The target was the DUF6916 domain-containing protein from Betaproteobacteria.

Target sequence: MNVPSQAQLNDTLGQTYRLVLPWGESMPVELVRVSSGVPMNTRYCCYAAEFALPAGTQLGQAVYTLAPPAPGGDALSWPLLLTPIGPAEDGPVLMEAVFHYPVPQVQAESAGA

Starting minibinder: MSVRELIRRFGQPTGDEMIAIPFGYGLSAEEIKRELRELYEKEPPEVRQLAATVYHRLVKLEQ

The predicted pose of the binder on its target:
Amino acid sequence: MNVPSQAQLNDTLGQTYRLVLPWGESMPVELVRVSSGVPMNTRYCCYAAEFALPAGTQLGQAVYTLAPPAPGGDALSWPLLLTPIGPAEDGPVLMEAVFHYPVPQVQAESAGA
Amino acid sequence: MSVRELIRRFGQPTGDEMIAIPFGYGLSAEEIKRELRELYEKEPPEVRQLAATVYHRLVKLEQ
Repeated sequence: MNVPSQAQLNDTLGQTYRLVLPWGESMPVELVRVSSGVPMNTRYCCYAAEFALPAGTQLGQAVYTLAPPAPGGDALSWPLLLTPIGPAEDGPVLMEAVFHYPVPQVQAESAGA
Repeated sequence: MSVRELIRRFGQPTGDEMIAIPFGYGLSAEEIKRELRELYEKEPPEVRQLAATVYHRLVKLEQ
């Protein structure tokens, strides 16, 4: 699976990620929220992460590259669709990534043990 | 206008457009969700990620 897990995101809450723009520049973004979502059906999981942009920065919807704060963060990066979440009152612009993918299904035991 | 037609006609619409335009054409939230699930299952990864994003936002609006 080539995305951060919900647990990995929770472990880094409040930390700074690096966001690489489509033209190659990068900026620091802060992971400010991780939340569970409602998957389209029970075969999937869904969670979301919200990243705060630097003050005075606005970005549009696009596929960006996100790198985690951990050592060797340049070796781990994810292409993610980020979308702006409506205007915060006096806070920074937030960008949301939504993660939705199949969970491993527990194989039912037909014979019982 | 269906969500699939919106993508075909406008390229990659924003998440807000994928909700607001079909509502303006009279689709219910449940009809939009059904179309998003179909898009997710049938389309390439770029559309699937958009469909999941829109689905998540639509569900949050209902709450």

All structures and binding effects described here came from computational prediction, not from experiments.

The first variant swapped the binder's Thr53 to Leu, His56 to Met and Arg57 to Phe, and was predicted to be very harmful to binding. Thr53 and His56, in helix 4, had rested on target Val98, while Arg57 had hydrogen-bonded to target Thr83 and the Pro84 backbone. The variant could not be placed reliably. Perhaps this strand surface needed polar partners, but no single swap could be blamed.

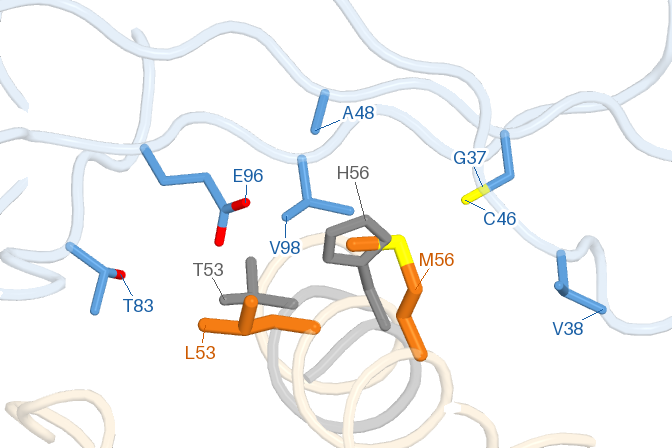
His56 to Met and Thr53 to Leu near target Thr83, Glu96 and Val98, with old side chains gray, new ones orange and target residues blue. Each close-up shows one of several predicted models, with close polar atoms joined by dashes; a bond that most other predictions lack is treated as absent in the text.

For Pro13 to Leu, Arg37 to Tyr and Arg57 to Asn, computed binding was about unaltered. Tyr37 kept the contact with target Met40 and added a hydrogen bond to target Asn41, and Asn57 bonded to target Glu96 instead of Thr83 and Pro84. The binder's backbone bonds from positions 13 and 15 to target Gln61 disappeared, so gains and losses may have cancelled. The starting sequence remained the working design.

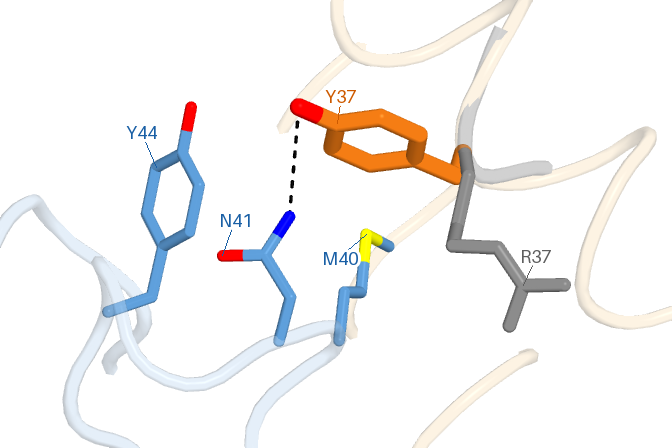
Arg37 to Tyr beside target Met40, Asn41 and Tyr44.

With Tyr40 to Asn, Val59 to Leu and Lys60 to Tyr, the binder was expected to bind about equally well. Tyr40, in helix 3, had lain against target Met40, Tyr44 and His100, hydrogen-bonding to the histidine's side chain and backbone. The shorter Asn gave up His100 but bonded to Tyr44. Leu59 still met target Val38, and Tyr60 found no lasting partner. Binder bonds to target Gln61 and Thr83 also went, and the contacts did not explain why this cost so little.

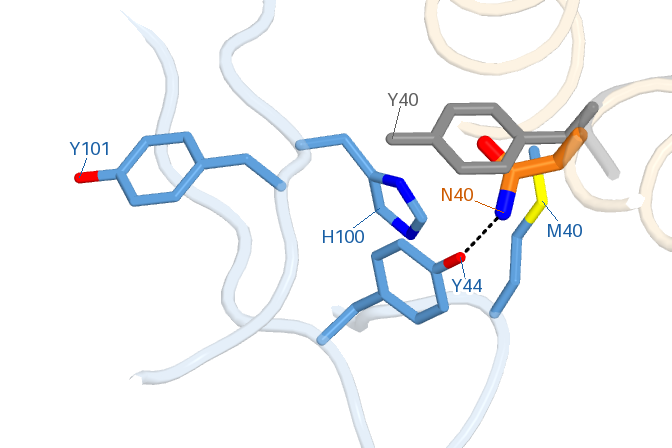
Tyr40 to Asn among target Met40, Tyr44 and His100.

As a variant of the working design, Thr14 to Ser, Leu36 to Gly and Ala51 to Asn was a far weaker predicted binder. The original residues had only grazed target Gln61 or Met40, yet no dependable binding arrangement emerged. Glycine tends to destabilize helices, so damage to the binder's own fold was one possible cause.

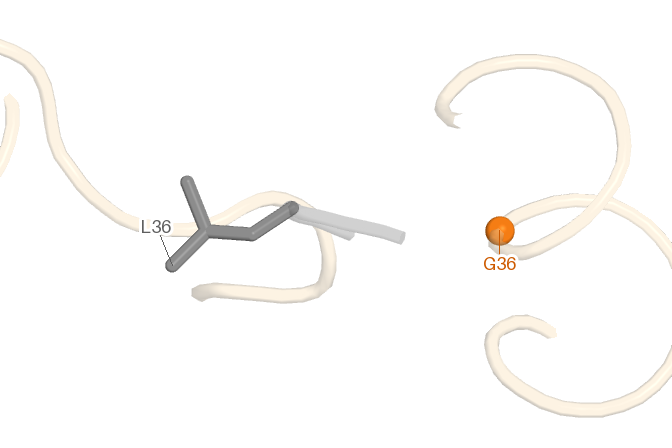
Leu36 to Gly, with the variant laid onto the earlier design's pose and no target residue close enough to draw.

Swapping Gln12 to Met and Tyr40 to Phe was essentially inconsequential for modelled binding. Met12 only brushed target Gln61 and Leu81. Phe40 kept the ring contacts with target Met40, Tyr44 and His100 but, lacking the hydroxyl, lost the hydrogen bonds, which suggested they were dispensable.

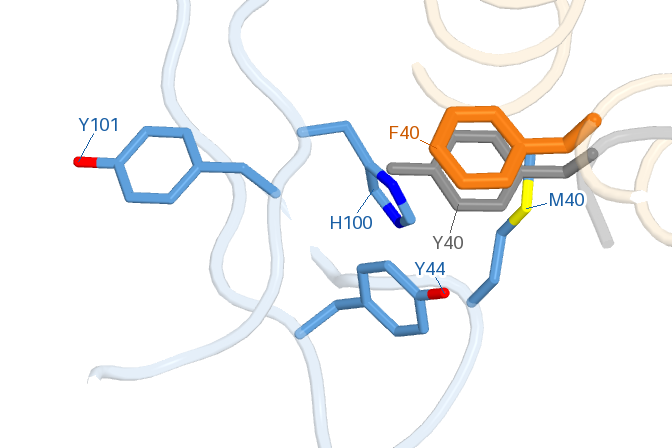
Tyr40 to Phe among target Met40, Tyr44 and His100.

Thr14 to Ser with Gly15 to Ala gave tighter computed binding, and this became the working design. Ser14 still just skimmed target Gln61, and Ala15 kept the backbone bond to it, while the binder's Thr53 gained contact with target Thr83. Alanine favors a helix more than glycine does, so it may have steadied helix 2, although the two swaps were not separated.

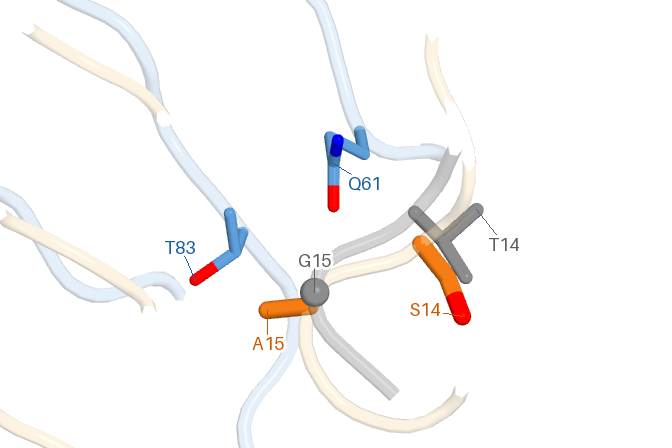
Gly15 to Ala and Thr14 to Ser near target Gln61 and Thr83.

If Gln49 to Arg, Thr53 to Asn and Tyr55 to Glu were made, the model had the binder binding much worse. In the working design, Gln49 touched target Leu81 and bonded to its backbone, Thr53 sat on target Thr83 and Val98, and Tyr55 covered target Met40. The variant had no trustworthy pose, plausibly because charged and polar groups now faced largely greasy surfaces.

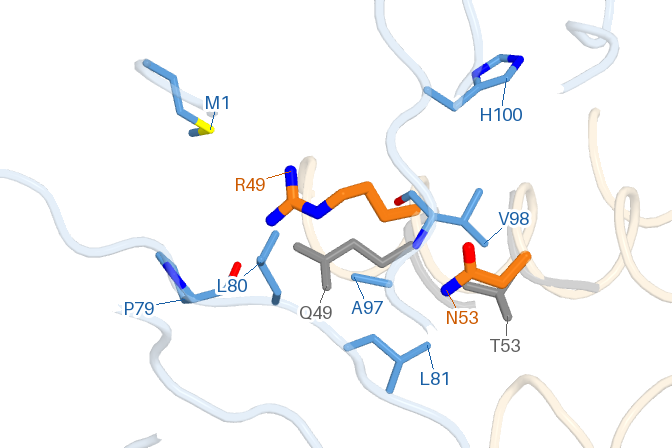
Gln49 to Arg and Thr53 to Asn, laid onto the earlier design's pose, near target Leu81, Val98 and His100.

The variant with Tyr40 to Trp, Leu50 to Phe and Arg57 to Lys was a weaker binder in the prediction. Trp40 kept its neighbors but lost the bonds to target His100, and Phe50 stayed on target Leu81. Lys57 retained the salt bridge to target Glu96 and the bond to Thr83, but not the one to Pro84. The binder's Thr53 slid from target Thr83 to Leu81, hinting that the larger rings had shifted the fit.

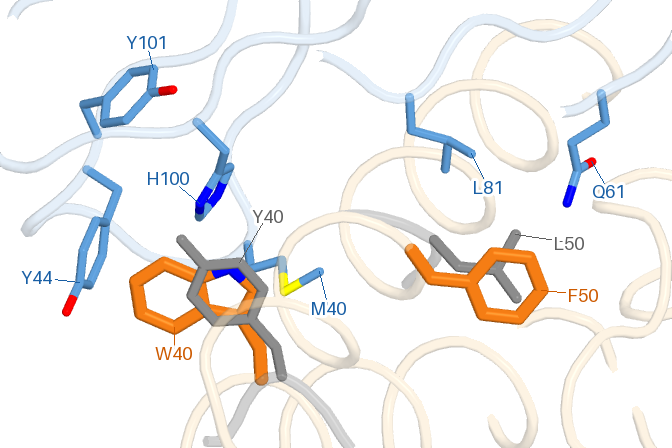
Tyr40 to Trp and Leu50 to Phe with target Met40, Tyr44, Leu81 and His100.

Arg48 to Ala with Leu50 to Tyr made no real difference to predicted binding. Position 48 had no steady target contact either way, and Tyr50 took over the place on target Leu81. The binder's Gln12 gained a backbone bond to target Gln61 and Arg57 reached target Ile85. Against that, binder bonds to the target's Met40 and Leu81 backbones were lost, as was the Thr53 contact with target Thr83. Neither swap was kept at this point.

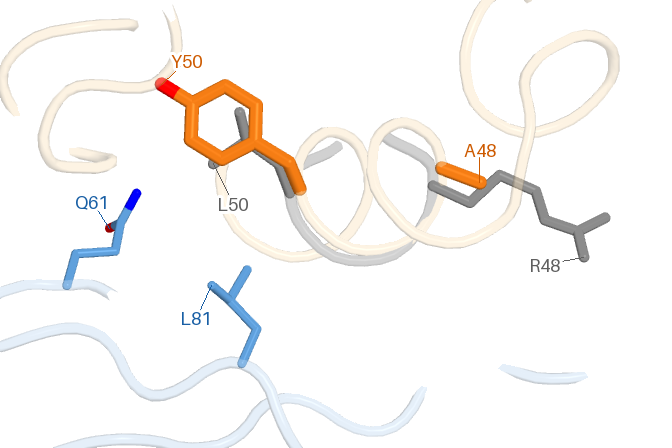
Leu50 to Tyr and Arg48 to Ala, with target Gln61 and Leu81.

For Asp16 to Leu with Leu50 to Tyr, the computed result was weaker binding. Asp16 had had no regular partner, and Leu16 only just reached target Pro84 and Ile85. Tyr50 spanned target Gln61 and Leu81. The same contacts with target Met40, Leu81 and Thr83 were lost as in the previous variant, apparently with too little in return.

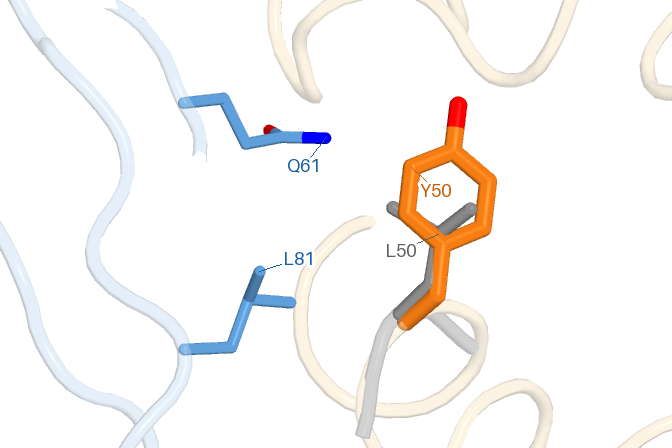
Leu50 to Tyr beside target Gln61 and Leu81.

With Ala15 to Glu, Gln49 to Met and Leu50 to Thr, the binder was expected to bind far worse. Glu15 lost the backbone bond to target Gln61, Met49 touched target Leu81 without bonding to its backbone, and the small Thr50 hardly reached that leucine. The binder's Thr53 and Arg57 also let go of target Thr83. This patch probably preferred a small residue at 15 and a larger one at 50.

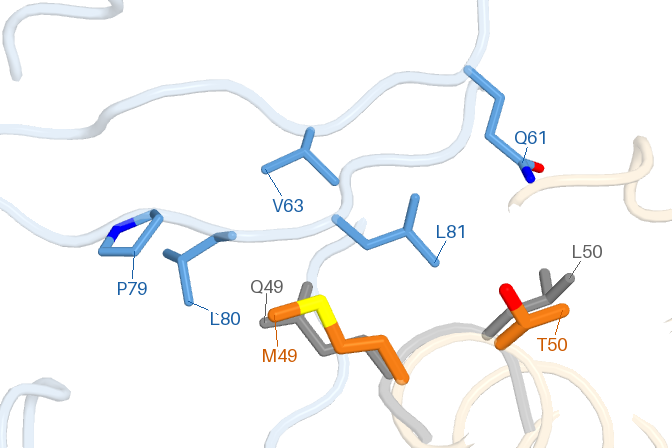
Gln49 to Met and Leu50 to Thr near target Gln61 and Leu81.

Arg37 to Ser, Tyr40 to Arg and Arg57 to Asp together made a much weaker predicted binder. No credible complex was found. The swaps removed the side chains that had held target Met40 and His100 from helix 3, and put a negative charge where Arg57 had paired with target Glu96, so lost packing and repulsion could both have contributed.

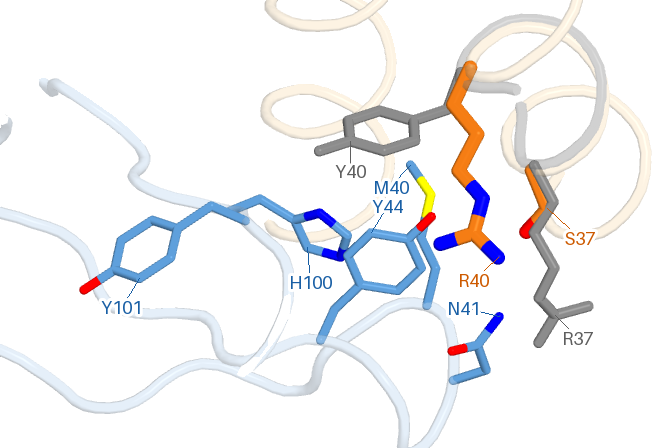
Tyr40 to Arg and Arg37 to Ser, laid onto the earlier design's pose, near target Met40, Tyr44 and His100.

Combining Asp16 to Leu, Arg48 to Ala and Leu50 to Tyr was beneficial for modelled binding, and all three entered the working design. Leu16 now settled on target Ile85, a good hydrophobic match, and Tyr50 lay across target Gln61 and Leu81. The binder's Ser14 met target Pro84, and the backbones of Gln12 and Ala15 bonded to target Gln61 and Thr83, respectively. That seemingly outweighed lost bonds from Arg37, Gln49 and Arg57. Neither pair tried earlier had helped, so the gain appeared to depend on the combination, though Ala48 made no contact that explained its part.

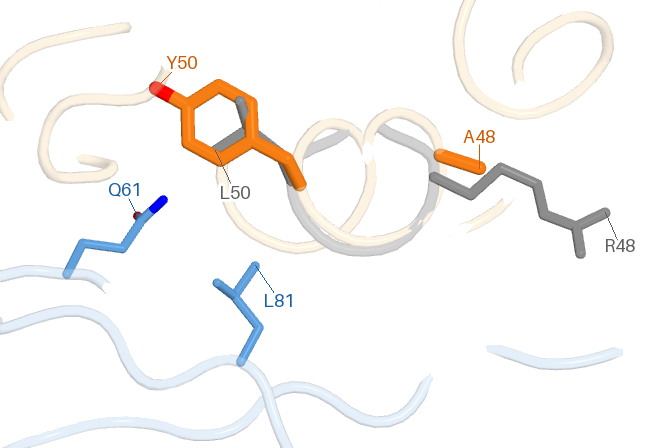
Leu50 to Tyr and Arg48 to Ala, with target Gln61 and Leu81.

Computed binding for Pro13 to Phe with Ser14 to Thr was far weaker. Phe13, like the proline, barely reached target Gln61, while Thr14 lost the contact with target Pro84. The binder's Gln12 came off target Gln61 and Ala15 off target Thr83, and a new salt bridge from Lys60 to target Glu96 did not compensate. The loop's shape had probably been disturbed.

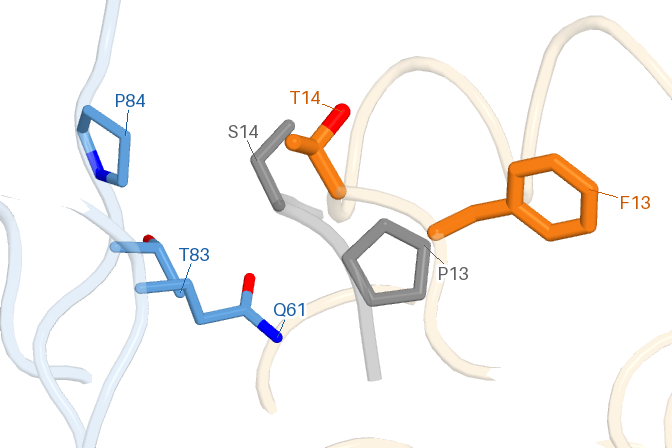
Ser14 to Thr and Pro13 to Phe near target Gln61, Thr83 and Pro84.

If Arg37 to Leu, Glu41 to His and Arg57 to Asn were made, the binder was predicted to bind much worse. Leu37 stayed on target Met40, and His41 bonded to target Tyr44. Asn57 traded the salt bridge with target Glu96 for a hydrogen bond and lost target Ile85, although the binder's Lys60 picked up that glutamate. Asn57 had been tolerated in an earlier variant, so the accompanying loss of contacts from binder positions 12, 14 and 15 may have mattered more.

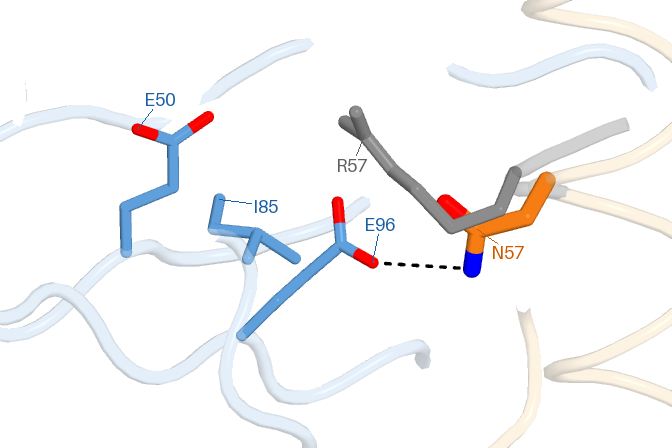
Arg57 to Asn near target Glu50, Ile85 and Glu96.

The variant with Pro13 to Asp and Glu41 to Lys was a far weaker binder by prediction. Both original residues had been marginal: position 13 still only grazed target Gln61, and Lys41 lost the faint touch on target Asn41 and Tyr44. The damage looked indirect, since the binder's Ser14 left target Pro84 and both Ala15 and Thr53 lost contacts with target Thr83, even as Arg57 regained its bond there.

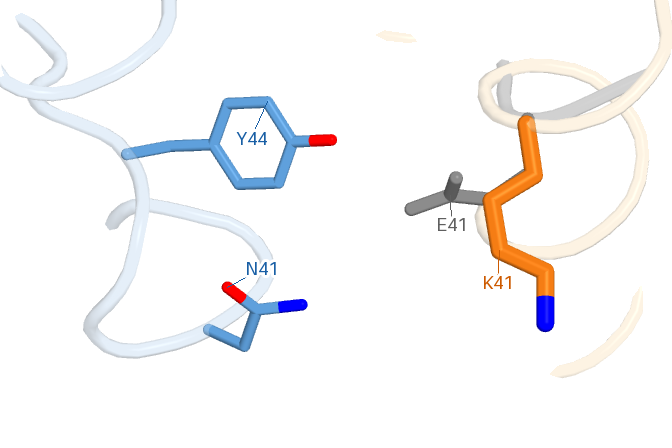
Glu41 to Lys near target Asn41 and Tyr44.

Gln12 to Met, Tyr50 to Trp and His56 to Arg were together strongly harmful to predicted binding. Arg56 looked attractive, keeping target Val98, reaching target Ser35 and Ala48, and turning a hydrogen bond to target Glu96 into a salt bridge. Met12 kept its backbone bond to target Gln61, but Trp50 held only target Leu81, and the binder's Ser14 and Ala15 lost target Pro84 and Thr83. New contacts elsewhere apparently could not replace these.

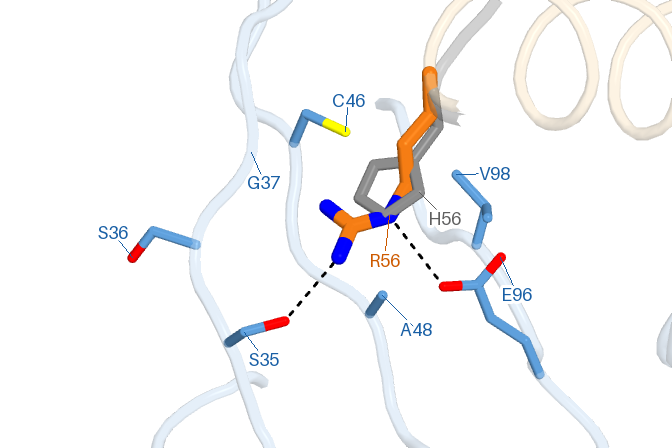
His56 to Arg with target Ser35, Ala48, Glu96 and Val98.

For Ile19 to Val, Pro22 to Leu and Phe23 to Leu, computed binding was tighter, and the swaps joined the working design. None of these helix 2 positions held the target before or after, though the binder's Arg37 regained its bond to the target's Met40 backbone. Removing a proline from the helix or repacking the binder might have helped, but the contacts gave little explanation.

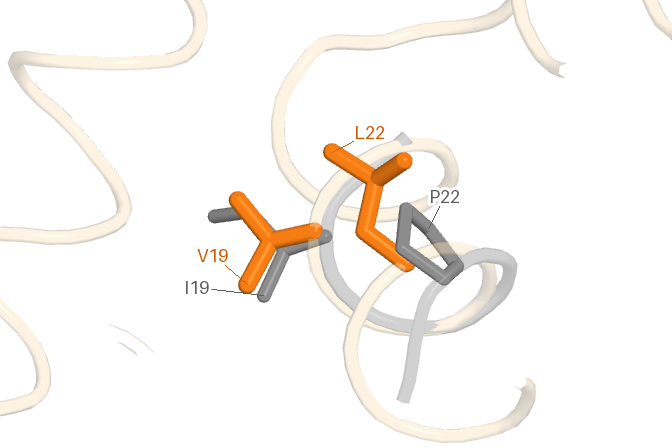
Ile19 to Val and Pro22 to Leu, with no target residue close enough to draw.

With Pro13 to Val, Gln49 to Phe and Ala52 to Met, the binder was expected to bind worse. Val13 kept a backbone bond to target Gln61, and Phe49 reached target Leu81 no better than Gln had. Met52 extended from target His100 to Met40 and Val98, but the binder's Thr53 lost Val98, suggesting the longer side chain had crowded out its neighbor.

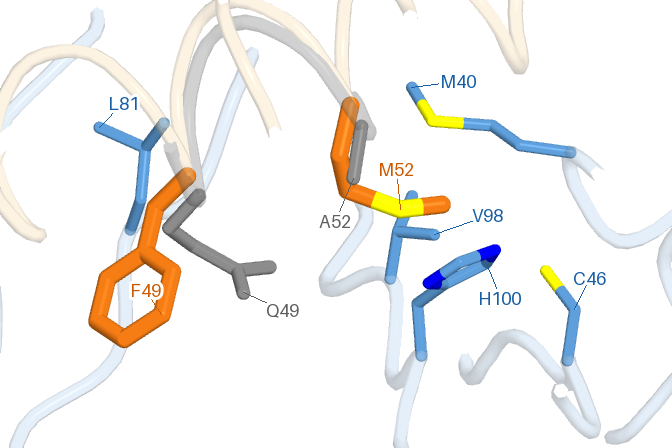
Ala52 to Met and Gln49 to Phe near target Met40, Leu81, Val98 and His100.

The best design therefore carried Thr14 to Ser, Gly15 to Ala, Asp16 to Leu, Ile19 to Val, Pro22 to Leu, Phe23 to Leu, Arg48 to Ala and Leu50 to Tyr. It was predicted to bind far better than the start, with a confidently modelled interface.

Final sequence: MSVRELIRRFGQPSALEMVAILLGYGLSAEEIKRELRELYEKEPPEVAQYAATVYHRLVKLEQ

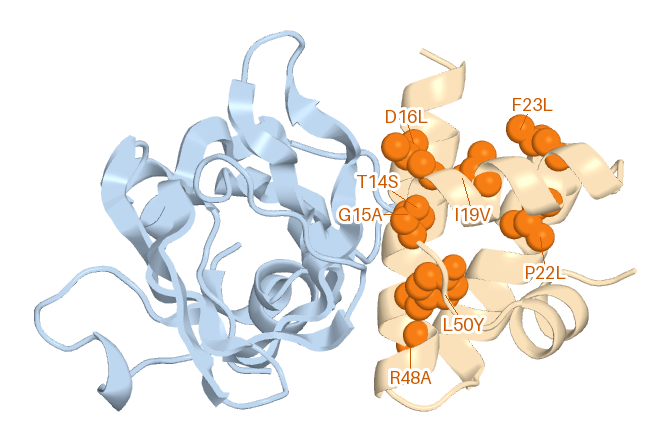
The whole final complex, with the target pale blue, the binder pale orange and side chains that differ from the start as orange spheres.

The predictions favored a binder whose residues 12 to 16 fitted closely against target Gln61 and Thr83 to Ile85, using backbone hydrogen bonds, Pro13, small residues at 14 and 15, and a hydrophobic Leu16. Leu16 and Tyr50, which covered target Gln61 and Leu81, paid off only together with Ala48. Along helix 4, the favored design kept compact Ala52 and Thr53 on target His100 and Val98, with His56 and a positive Arg57 facing target Glu96. Target Met40 was enclosed by the binder's Arg37, Tyr40 and Tyr55, and target Val38 met a small hydrophobe, Val59. Position 40 tolerated Phe or Asn in the variants tried.

Since swaps came in groups, the warnings applied to combinations. The predictions disfavored those that put charge on the greasy patches, an acid opposite target Glu96, glycine in helix 3 or extra bulk at binder positions 52 and 53. Above all, they favored preserving the grip of binder residues 14 and 15 on target Pro84 and Thr83, because every variant that lost it had much weaker predicted binding.